# Mutations in a helical minibinder against a putative pre-16S rRNA nuclease

The target was a putative bacterial pre-16S rRNA nuclease, with the sequence: MARILALDPGTRRCGVALSDTEETLAFPRPALEVDMRLIGEIRRLCDDDGVELVVVGRPRSLAGQETASTHVADEFFHALETALEIPVIQADERLTTATASRQLRDAGVSAKAQRARVDSAAAVVLLESVLEARRAE

The starting design was a 94-residue minibinder: SDEEARINLKIQLILAIMAEDPKEFLELMIERMRPLVEFEKRDKEIADEVLKLAKRVVREKAEENPELEEVVEKIEDASPEELLEILKEAKEKL

Predicted complex (target, then binder):
Amino acid sequence: MARILALDPGTRRCGVALSDTEETLAFPRPALEVDMRLIGEIRRLCDDDGVELVVVGRPRSLAGQETASTHVADEFFHALETALEIPVIQADERLTTATASRQLRDAGVSAKAQRARVDSAAAVVLLESVLEARRAE
Amino acid sequence: SDEEARINLKIQLILAIMAEDPKEFLELMIERMRPLVEFEKRDKEIADEVLKLAKRVVREKAEENPELEEVVEKIEDASPEELLEILKEAKEKL
């Protein structure tokens, strides 16, 4: 069994989450800087942790329309497909914000600390939804 | 490698569009265009590819940011160096 890596890019940082080898739990990892080393760092993570699948989110508006964020996500996904030798997939990010807030609240993290430490929290939420979907298959 | 550098340049430019503030967007584009100017000296074909992407990113950002409309008009035929100067000038006006 292999690990799944989830990525949540922002303007300057890219959130990172990694599954266990049994695909049951998602764990945050330190976010990566969005600089000239990003692809190399992602490759190194994949090699070091035995990642065989990478997941990127695909946001849409509540009405299901594609937005500027959707186009950004598609371009990031395509760049990763080109750069990585392992499969890359996109996952629906609907309700991600509400889920992230609930998980941080359950862990007892204050709203202020949430804002300061959410670099990888959204990646964890994305990965958890992917793990749930894979179990339902 | 040059392939990895190309991909990283493209990713950085694409992700700049997520900035909410047009001044921050221009700052990110300026930072991320500097390596492209140097890259043009090594491989013009790759530099042209990345330059087209940078222009597309600016055009897409301008759709929701009227402060950037004048920039879109100026960049159509810009070289990497000219694009960098246009972005710097626009940032100073904001």

The target site included a hydrophobic surface formed by Ile39, Val72, Phe76 and Ala79, the charged residues Arg43 and Glu75, and two loops, Gly10 to Arg12 and Val34 to Met36. The binder's first helix lay across this site, its second met the loop bearing target Arg12, and its third reached target Glu75. All structures and binding outcomes here were predicted, with no affinity measurements behind them.

## I7V, L9Y, I14V and E31F

The starting design served as the current lead. In it, binder Ile7 contacted target Ile39, Thr82 and Ala83, Leu9 met target Met36, Ile14 lay against target Val72 and Glu75, and Glu31 formed a salt bridge with target Arg12. With all four mutated, predicted affinity was far lower, and the binder could not be placed reliably. Shorter side chains or the lost charge pair may have contributed.

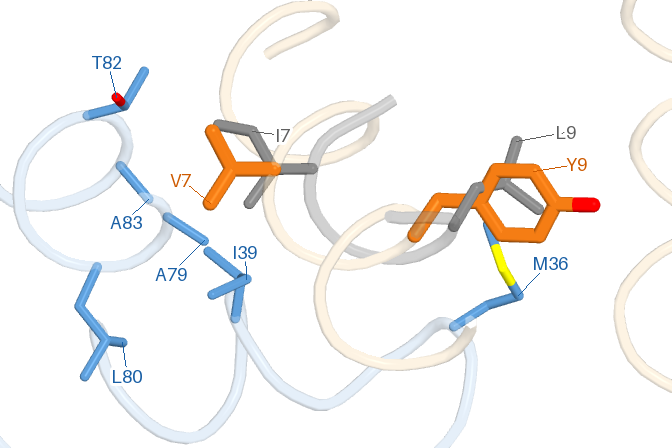
I7V and L9Y are overlaid on the earlier pose, with old side chains gray, new ones orange and target residues, including Met36, Ile39, Thr82 and Ala83, blue. Each close-up shows one of several predicted models, with close polar atoms joined by dashes; the text follows the consensus of the predictions, so the two can differ.

## E45K

E45K reversed the charge of a third-helix binder residue that had no consistent target contact. It was predicted to diminish binding and left the binding mode uncertain, which the contacts did not explain.

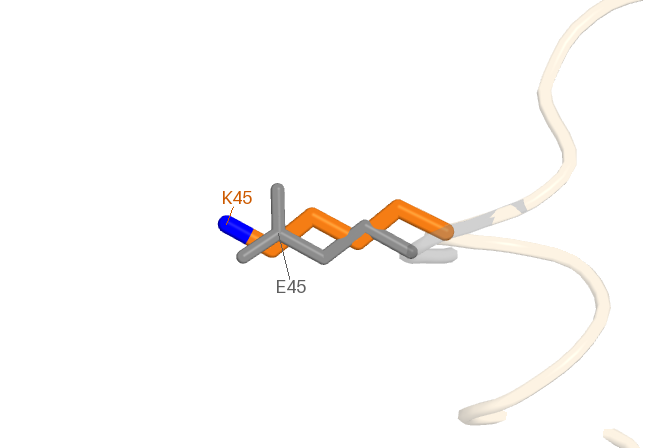
E45K is shown with no target residue close enough to draw.

## E3Q, I7Y, Q12W and M18I

On the binder's first helix, Glu3 grazed target Thr82, Ile7 met target Ile39, Thr82 and Ala83, Gln12 contacted target Val34 and Asp35, and Met18 reached target Pro9, Gly10 and Val72. The design replacing them was expected to be a much weaker binder. No dependable complex emerged, perhaps because the new aromatic rings crowded the interface, although no mutation was isolated.

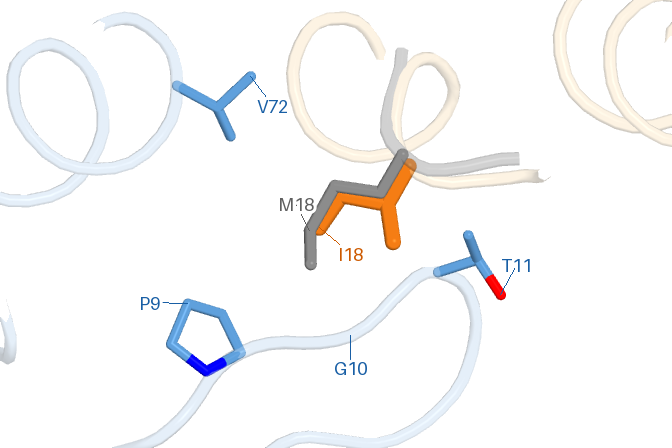
M18I is shown beside target Pro9, Gly10, Thr11 and Val72.

## L83M

Binder Leu83, in the fifth helix, made no lasting contact with the target. With methionine in its place, predicted affinity was lower and the binder's placement doubtful. The interface offered no explanation.

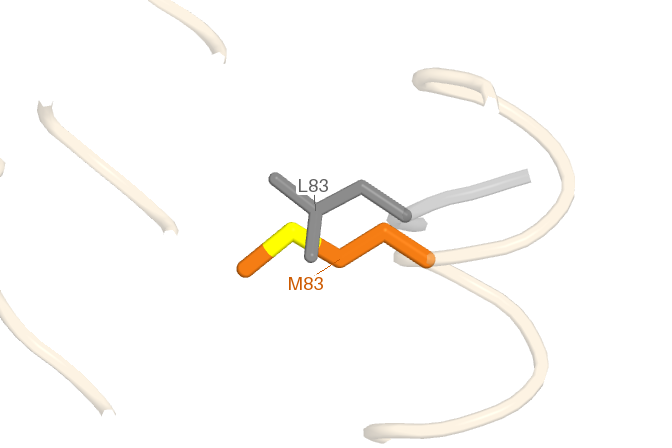
L83M is shown without target residues, none being nearby.

## L9A and E31Y

These mutations shortened binder Leu9, which touched target Met36, and removed the charge of binder Glu31, which paired with target Arg12. Together they were predicted to diminish binding greatly, and the complex was poorly defined. Losing either interaction could have been responsible.

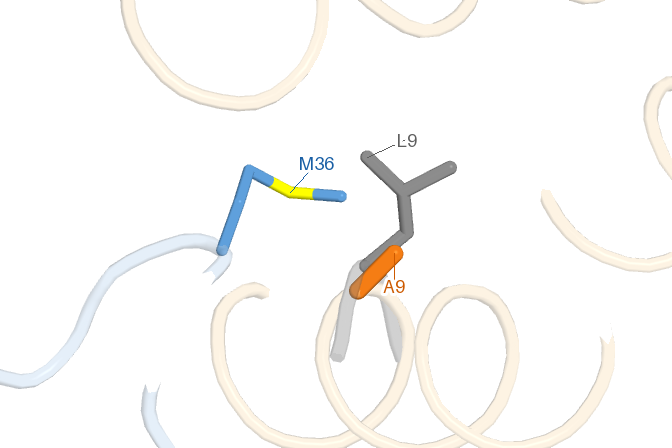
L9A is overlaid on the earlier pose next to target Met36.

## N8Q and I11V

Binder Asn8 hydrogen-bonded to the backbone of target Met36, Leu38 and Ile39, while binder Ile11 nestled against target Ile39, Phe76 and Ala79. Lengthening the former and shortening the latter gave far lower predicted affinity and no reliable pose. Both mutations were conservative, suggesting that at least one position depended on exact side-chain reach.

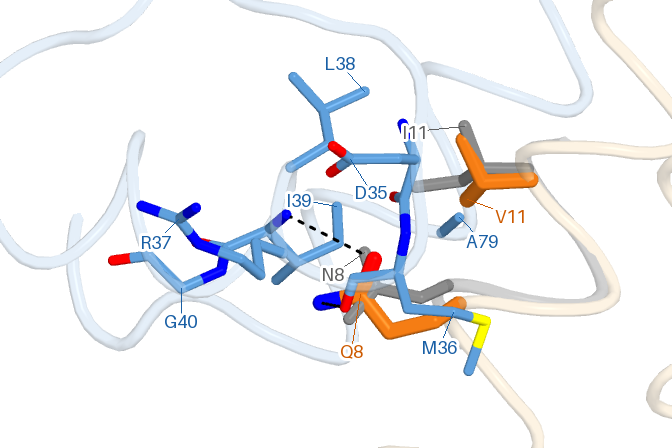
N8Q and I11V are shown with target Asp35 to Gly40 and Ala79.

## L28R

Leu28, on the binder's second helix, rested against target Thr11 and Arg12. The arginine design was expected to be a far weaker binder. Its orientation was unresolved, but repulsion from target Arg12 and lost nonpolar packing were plausible causes.

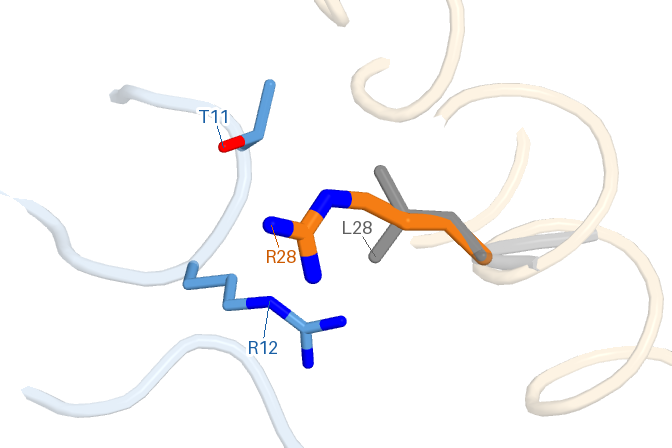
L28R is overlaid on the earlier pose beside target Thr11 and Arg12.

## I11Y

I11Y placed an aromatic ring where binder Ile11 met target Ile39, Phe76 and Ala79. Predicted affinity was much lower, with no trustworthy binding mode. Tyrosine was probably too bulky for this hydrophobic patch, or its hydroxyl too costly to bury.

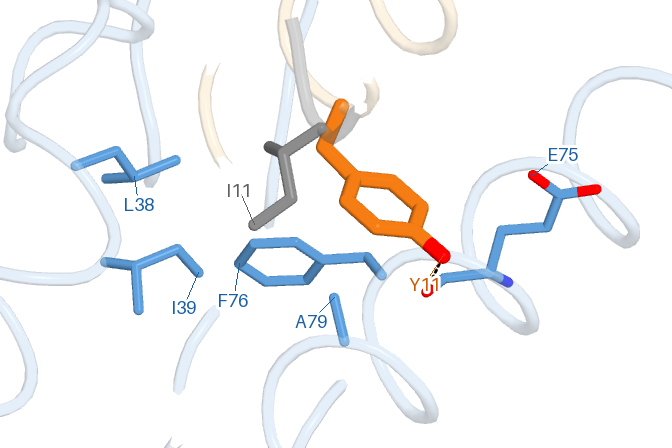
I11Y is shown among target Leu38, Ile39, Glu75, Phe76 and Ala79.

## L13F

Binder Leu13 belonged to the first helix but had no persistent target contact. Its mutation to phenylalanine was predicted to boost binding greatly, and this design became the current lead. Phe13 likewise formed no stable contact, and binder Met18 lost touch with target Pro9, so the contacts did not explain the gain. The ring may have steadied the helix by packing within the binder.

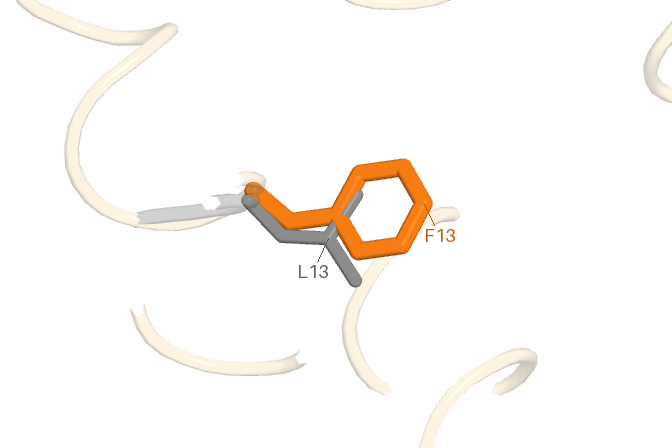
L13F is shown with no target residue within drawing range.

## L28A

In the current lead, now carrying Phe13, L28A trimmed the binder side chain that lay against target Thr11 and Arg12. Predicted affinity was far lower, and the binder's position became uncertain. Since both alanine and arginine fared poorly, leucine's nonpolar bulk probably mattered in itself.

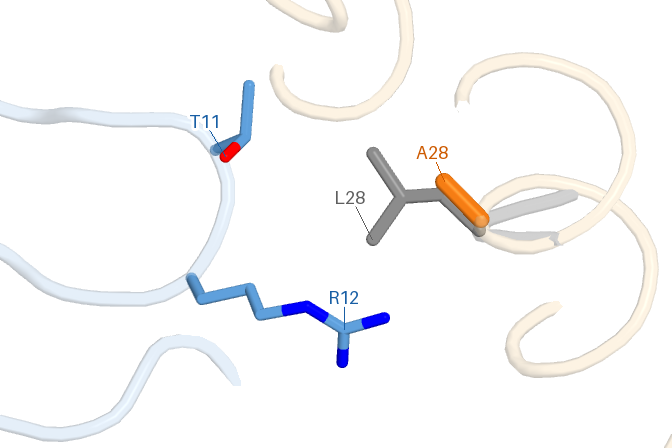
L28A is overlaid on the earlier pose with target Thr11 and Arg12.

## Q12M and E60R

Binder Gln12 contacted target Val34 and Asp35, whereas Glu60, in the binder's third helix, had no regular partner on the target. The double mutant was expected to be a stronger binder and became the current lead. Met12 kept both contacts and added target Met36, while Arg60 brushed target His71. Methionine may have suited the loop's nonpolar side chains better than glutamine, but the two contributions were not separated.

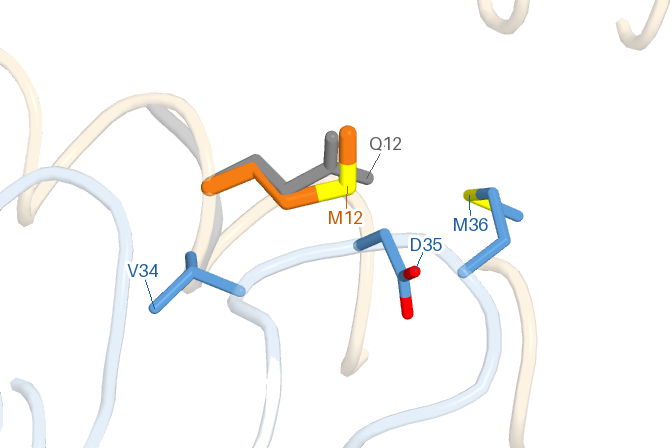
Q12M is shown against target Val34, Asp35 and Met36.

## A5G

Binder Ala5 made only glancing contact with target Met36. Glycine left predicted affinity essentially unchanged and was not carried forward. The light contact persisted, suggesting that the methyl group added little.

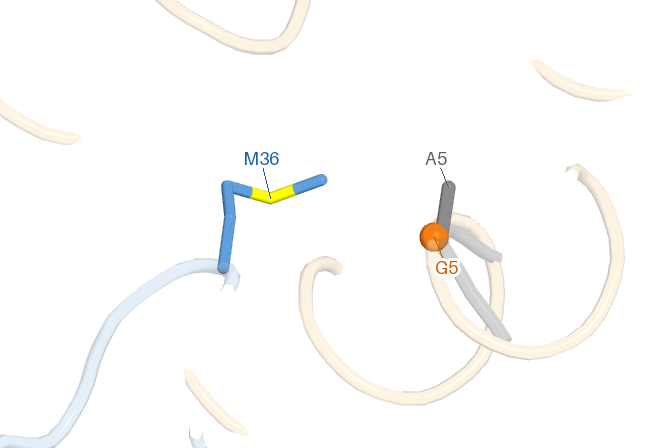
A5G is shown near target Met36.

## N8W

In the current lead, binder Asn8 lay against target Met36 and Ile39 and hydrogen-bonded to their backbone. Tryptophan was predicted to diminish binding sharply, and no convincing complex resulted. Its large ring presumably could not reproduce the small amide's hydrogen bonds.

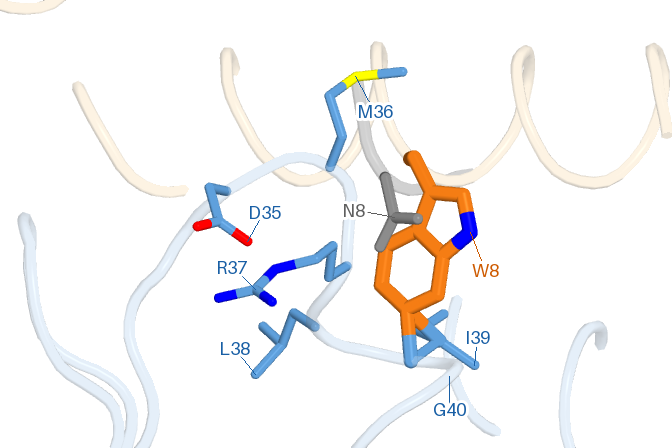
N8W is shown alongside target Asp35 to Gly40.

## E4I, I7Y, I11V and M18Y

Binder Glu4 touched target Ile39 and formed a salt bridge with target Arg43. Binder Ile7 and Ile11 covered the patch around target Ile39, and binder Met18 met target Gly10 and Val72. Mutating all four gave much lower predicted affinity.

Ile4 retained both neighbors but lacked the salt bridge. Tyr7 and Val11 both lost target Ile39, Val11 also lost target Ala79, and Tyr18 added target Ser69. The losses probably outweighed that addition, although no single mutation could be blamed.

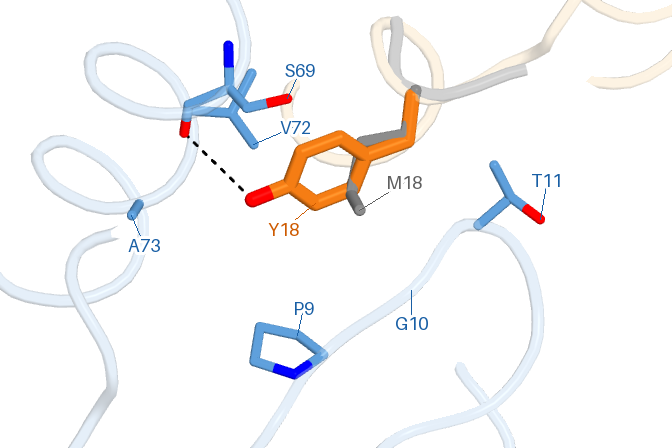
M18Y is shown with target residues including Gly10, Ser69 and Val72.

## N8E and I17V

Binder Asn8 bonded to the backbone of target Met36 and Ile39, and binder Ile17 touched target Val72. Replacing both was expected to yield a much weaker binder, whose placement was unreliable. Glutamate's inability to donate side-chain hydrogen bonds when charged offered one explanation, though I17V may have contributed.

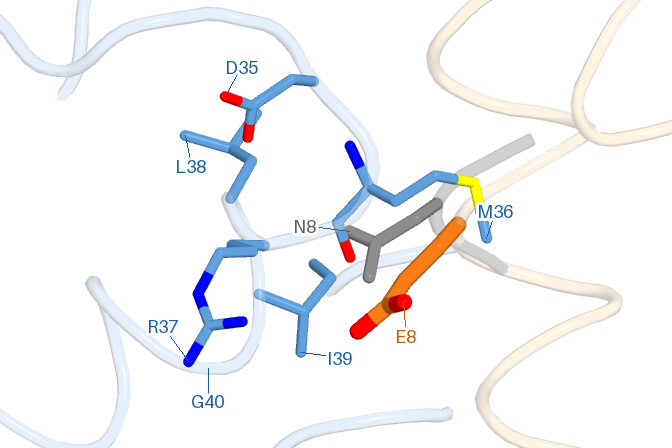
N8E is shown next to target Asp35 to Gly40.

## I7F and N8M

This design altered binder Ile7, which met target Ile39, Thr82 and Ala83, and binder Asn8, which bonded to the target backbone. Predicted affinity was far lower, with no well-defined pose. Loss of the amide, crowding by phenylalanine, or both could have accounted for this.

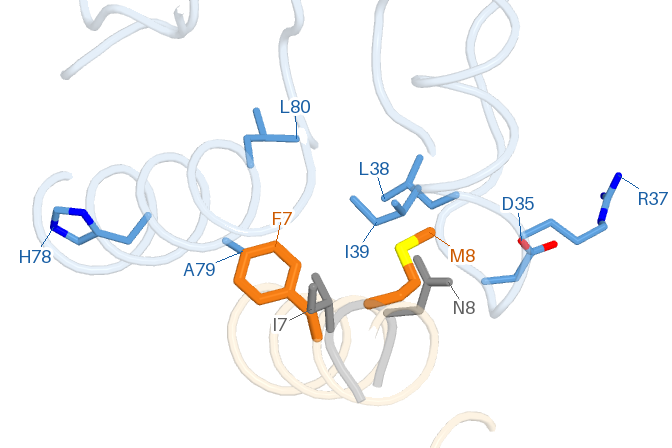
I7F and N8M are overlaid on the earlier pose near target residues including Leu38, Ile39 and Ala79.

## I17G, M18K, L53V and E92R

Binder Ile17 and Met18 both contacted target Val72, and Met18 also met target Gly10. Binder Leu53 and Glu92, in the third and fifth helices, had no sustained target contacts. The combination was predicted to boost binding and became the current lead.

Gly17 only skimmed target Val72, Lys18 reached target Pro9, Gly10 and Val72, and Val53 and Arg92 remained unengaged. Binder Glu3 gained a salt bridge to target Arg43, binder Arg56 regained its original one to target Glu75, and binder Leu15 met target Phe76. Binder Ile7, Ile14 and Pro35 lost contact with target Thr82, Val72 and Met36, respectively. A small repositioning may have favored the charge pairs, but no mutation could be credited alone.

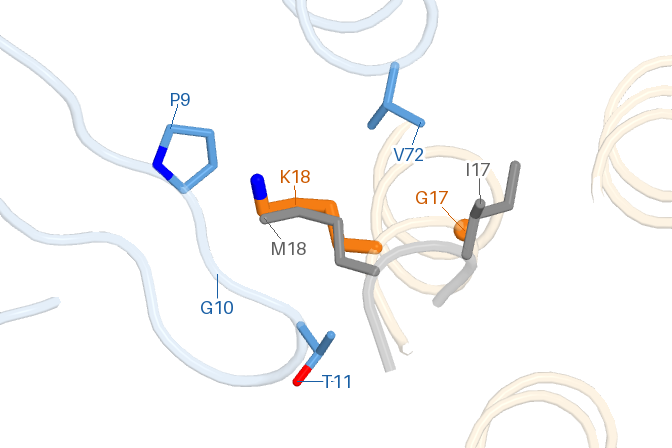
M18K and I17G are shown with target Pro9, Gly10, Thr11 and Val72.

## N8I

N8I put a branched hydrocarbon in place of the binder amide bonded to the backbone of target Met36 and Ile39. Predicted affinity was lower than for the current lead. Ile8 contacted target Met36, Leu38 and Ile39 without those hydrogen bonds. Binder Ile7 traded target Ile39 for Ala79 and binder Ile14 recovered target Val72, while binder Glu3 lost its salt bridge and binder Met12 lost target Val34. Nonpolar contact apparently could not replace the amide's bonds.

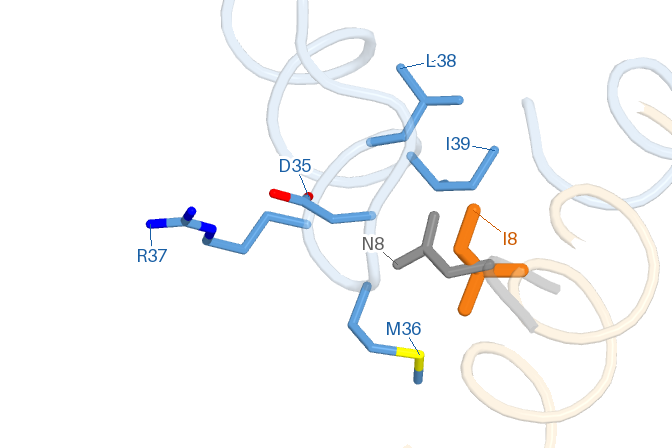
N8I is shown beside target Asp35 to Ile39.

## L13F, Q12M, E60R, I17G, M18K, L53V and E92R together

The best design carried these seven mutations, and its predicted affinity was far higher than that of the starting design. Its interface was modelled with confidence, and its sequence was: SDEEARINLKIMFILAGKAEDPKEFLELMIERMRPLVEFEKRDKEIADEVLKVAKRVVRRKAEENPELEEVVEKIEDASPEELLEILKEAKRKL

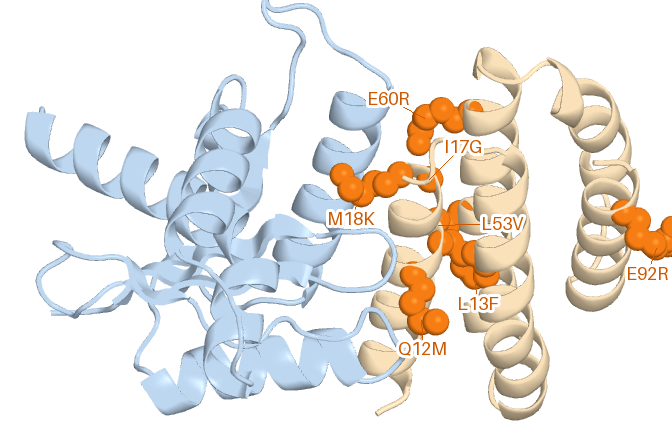
The final complex is shown with the target pale blue, the binder pale orange and side chains that differ from the start as orange spheres.

The predictions favored a binder with asparagine at position 8 to bond to the backbone of target Met36 and Ile39, isoleucine at 11 against target Phe76 and Ala79, and leucine at 28 against target Thr11 and Arg12. Phenylalanine at 13 was strongly favored despite lacking a stable target contact. Methionine at 12 and lysine at 18 lay against the two target loops, although each was supported only in combination with other mutations.

Around these, the favored binder kept aliphatic residues at 7, 9, 14 and 15 and complemented the target's charges: Glu3 and Glu4 paired with target Arg43, Glu31 with target Arg12, and Arg56 and Arg60 with target Glu75. Binder Arg32 hydrogen-bonded to the backbone of target Thr11. The predictions argued against replacing binder Asn8, placing tyrosine at 11, or putting alanine or arginine at 28, and also against E45K and L83M away from the interface. Aromatic residues at binder positions 7 and 31 appeared unfavorable too, though they were never tested alone.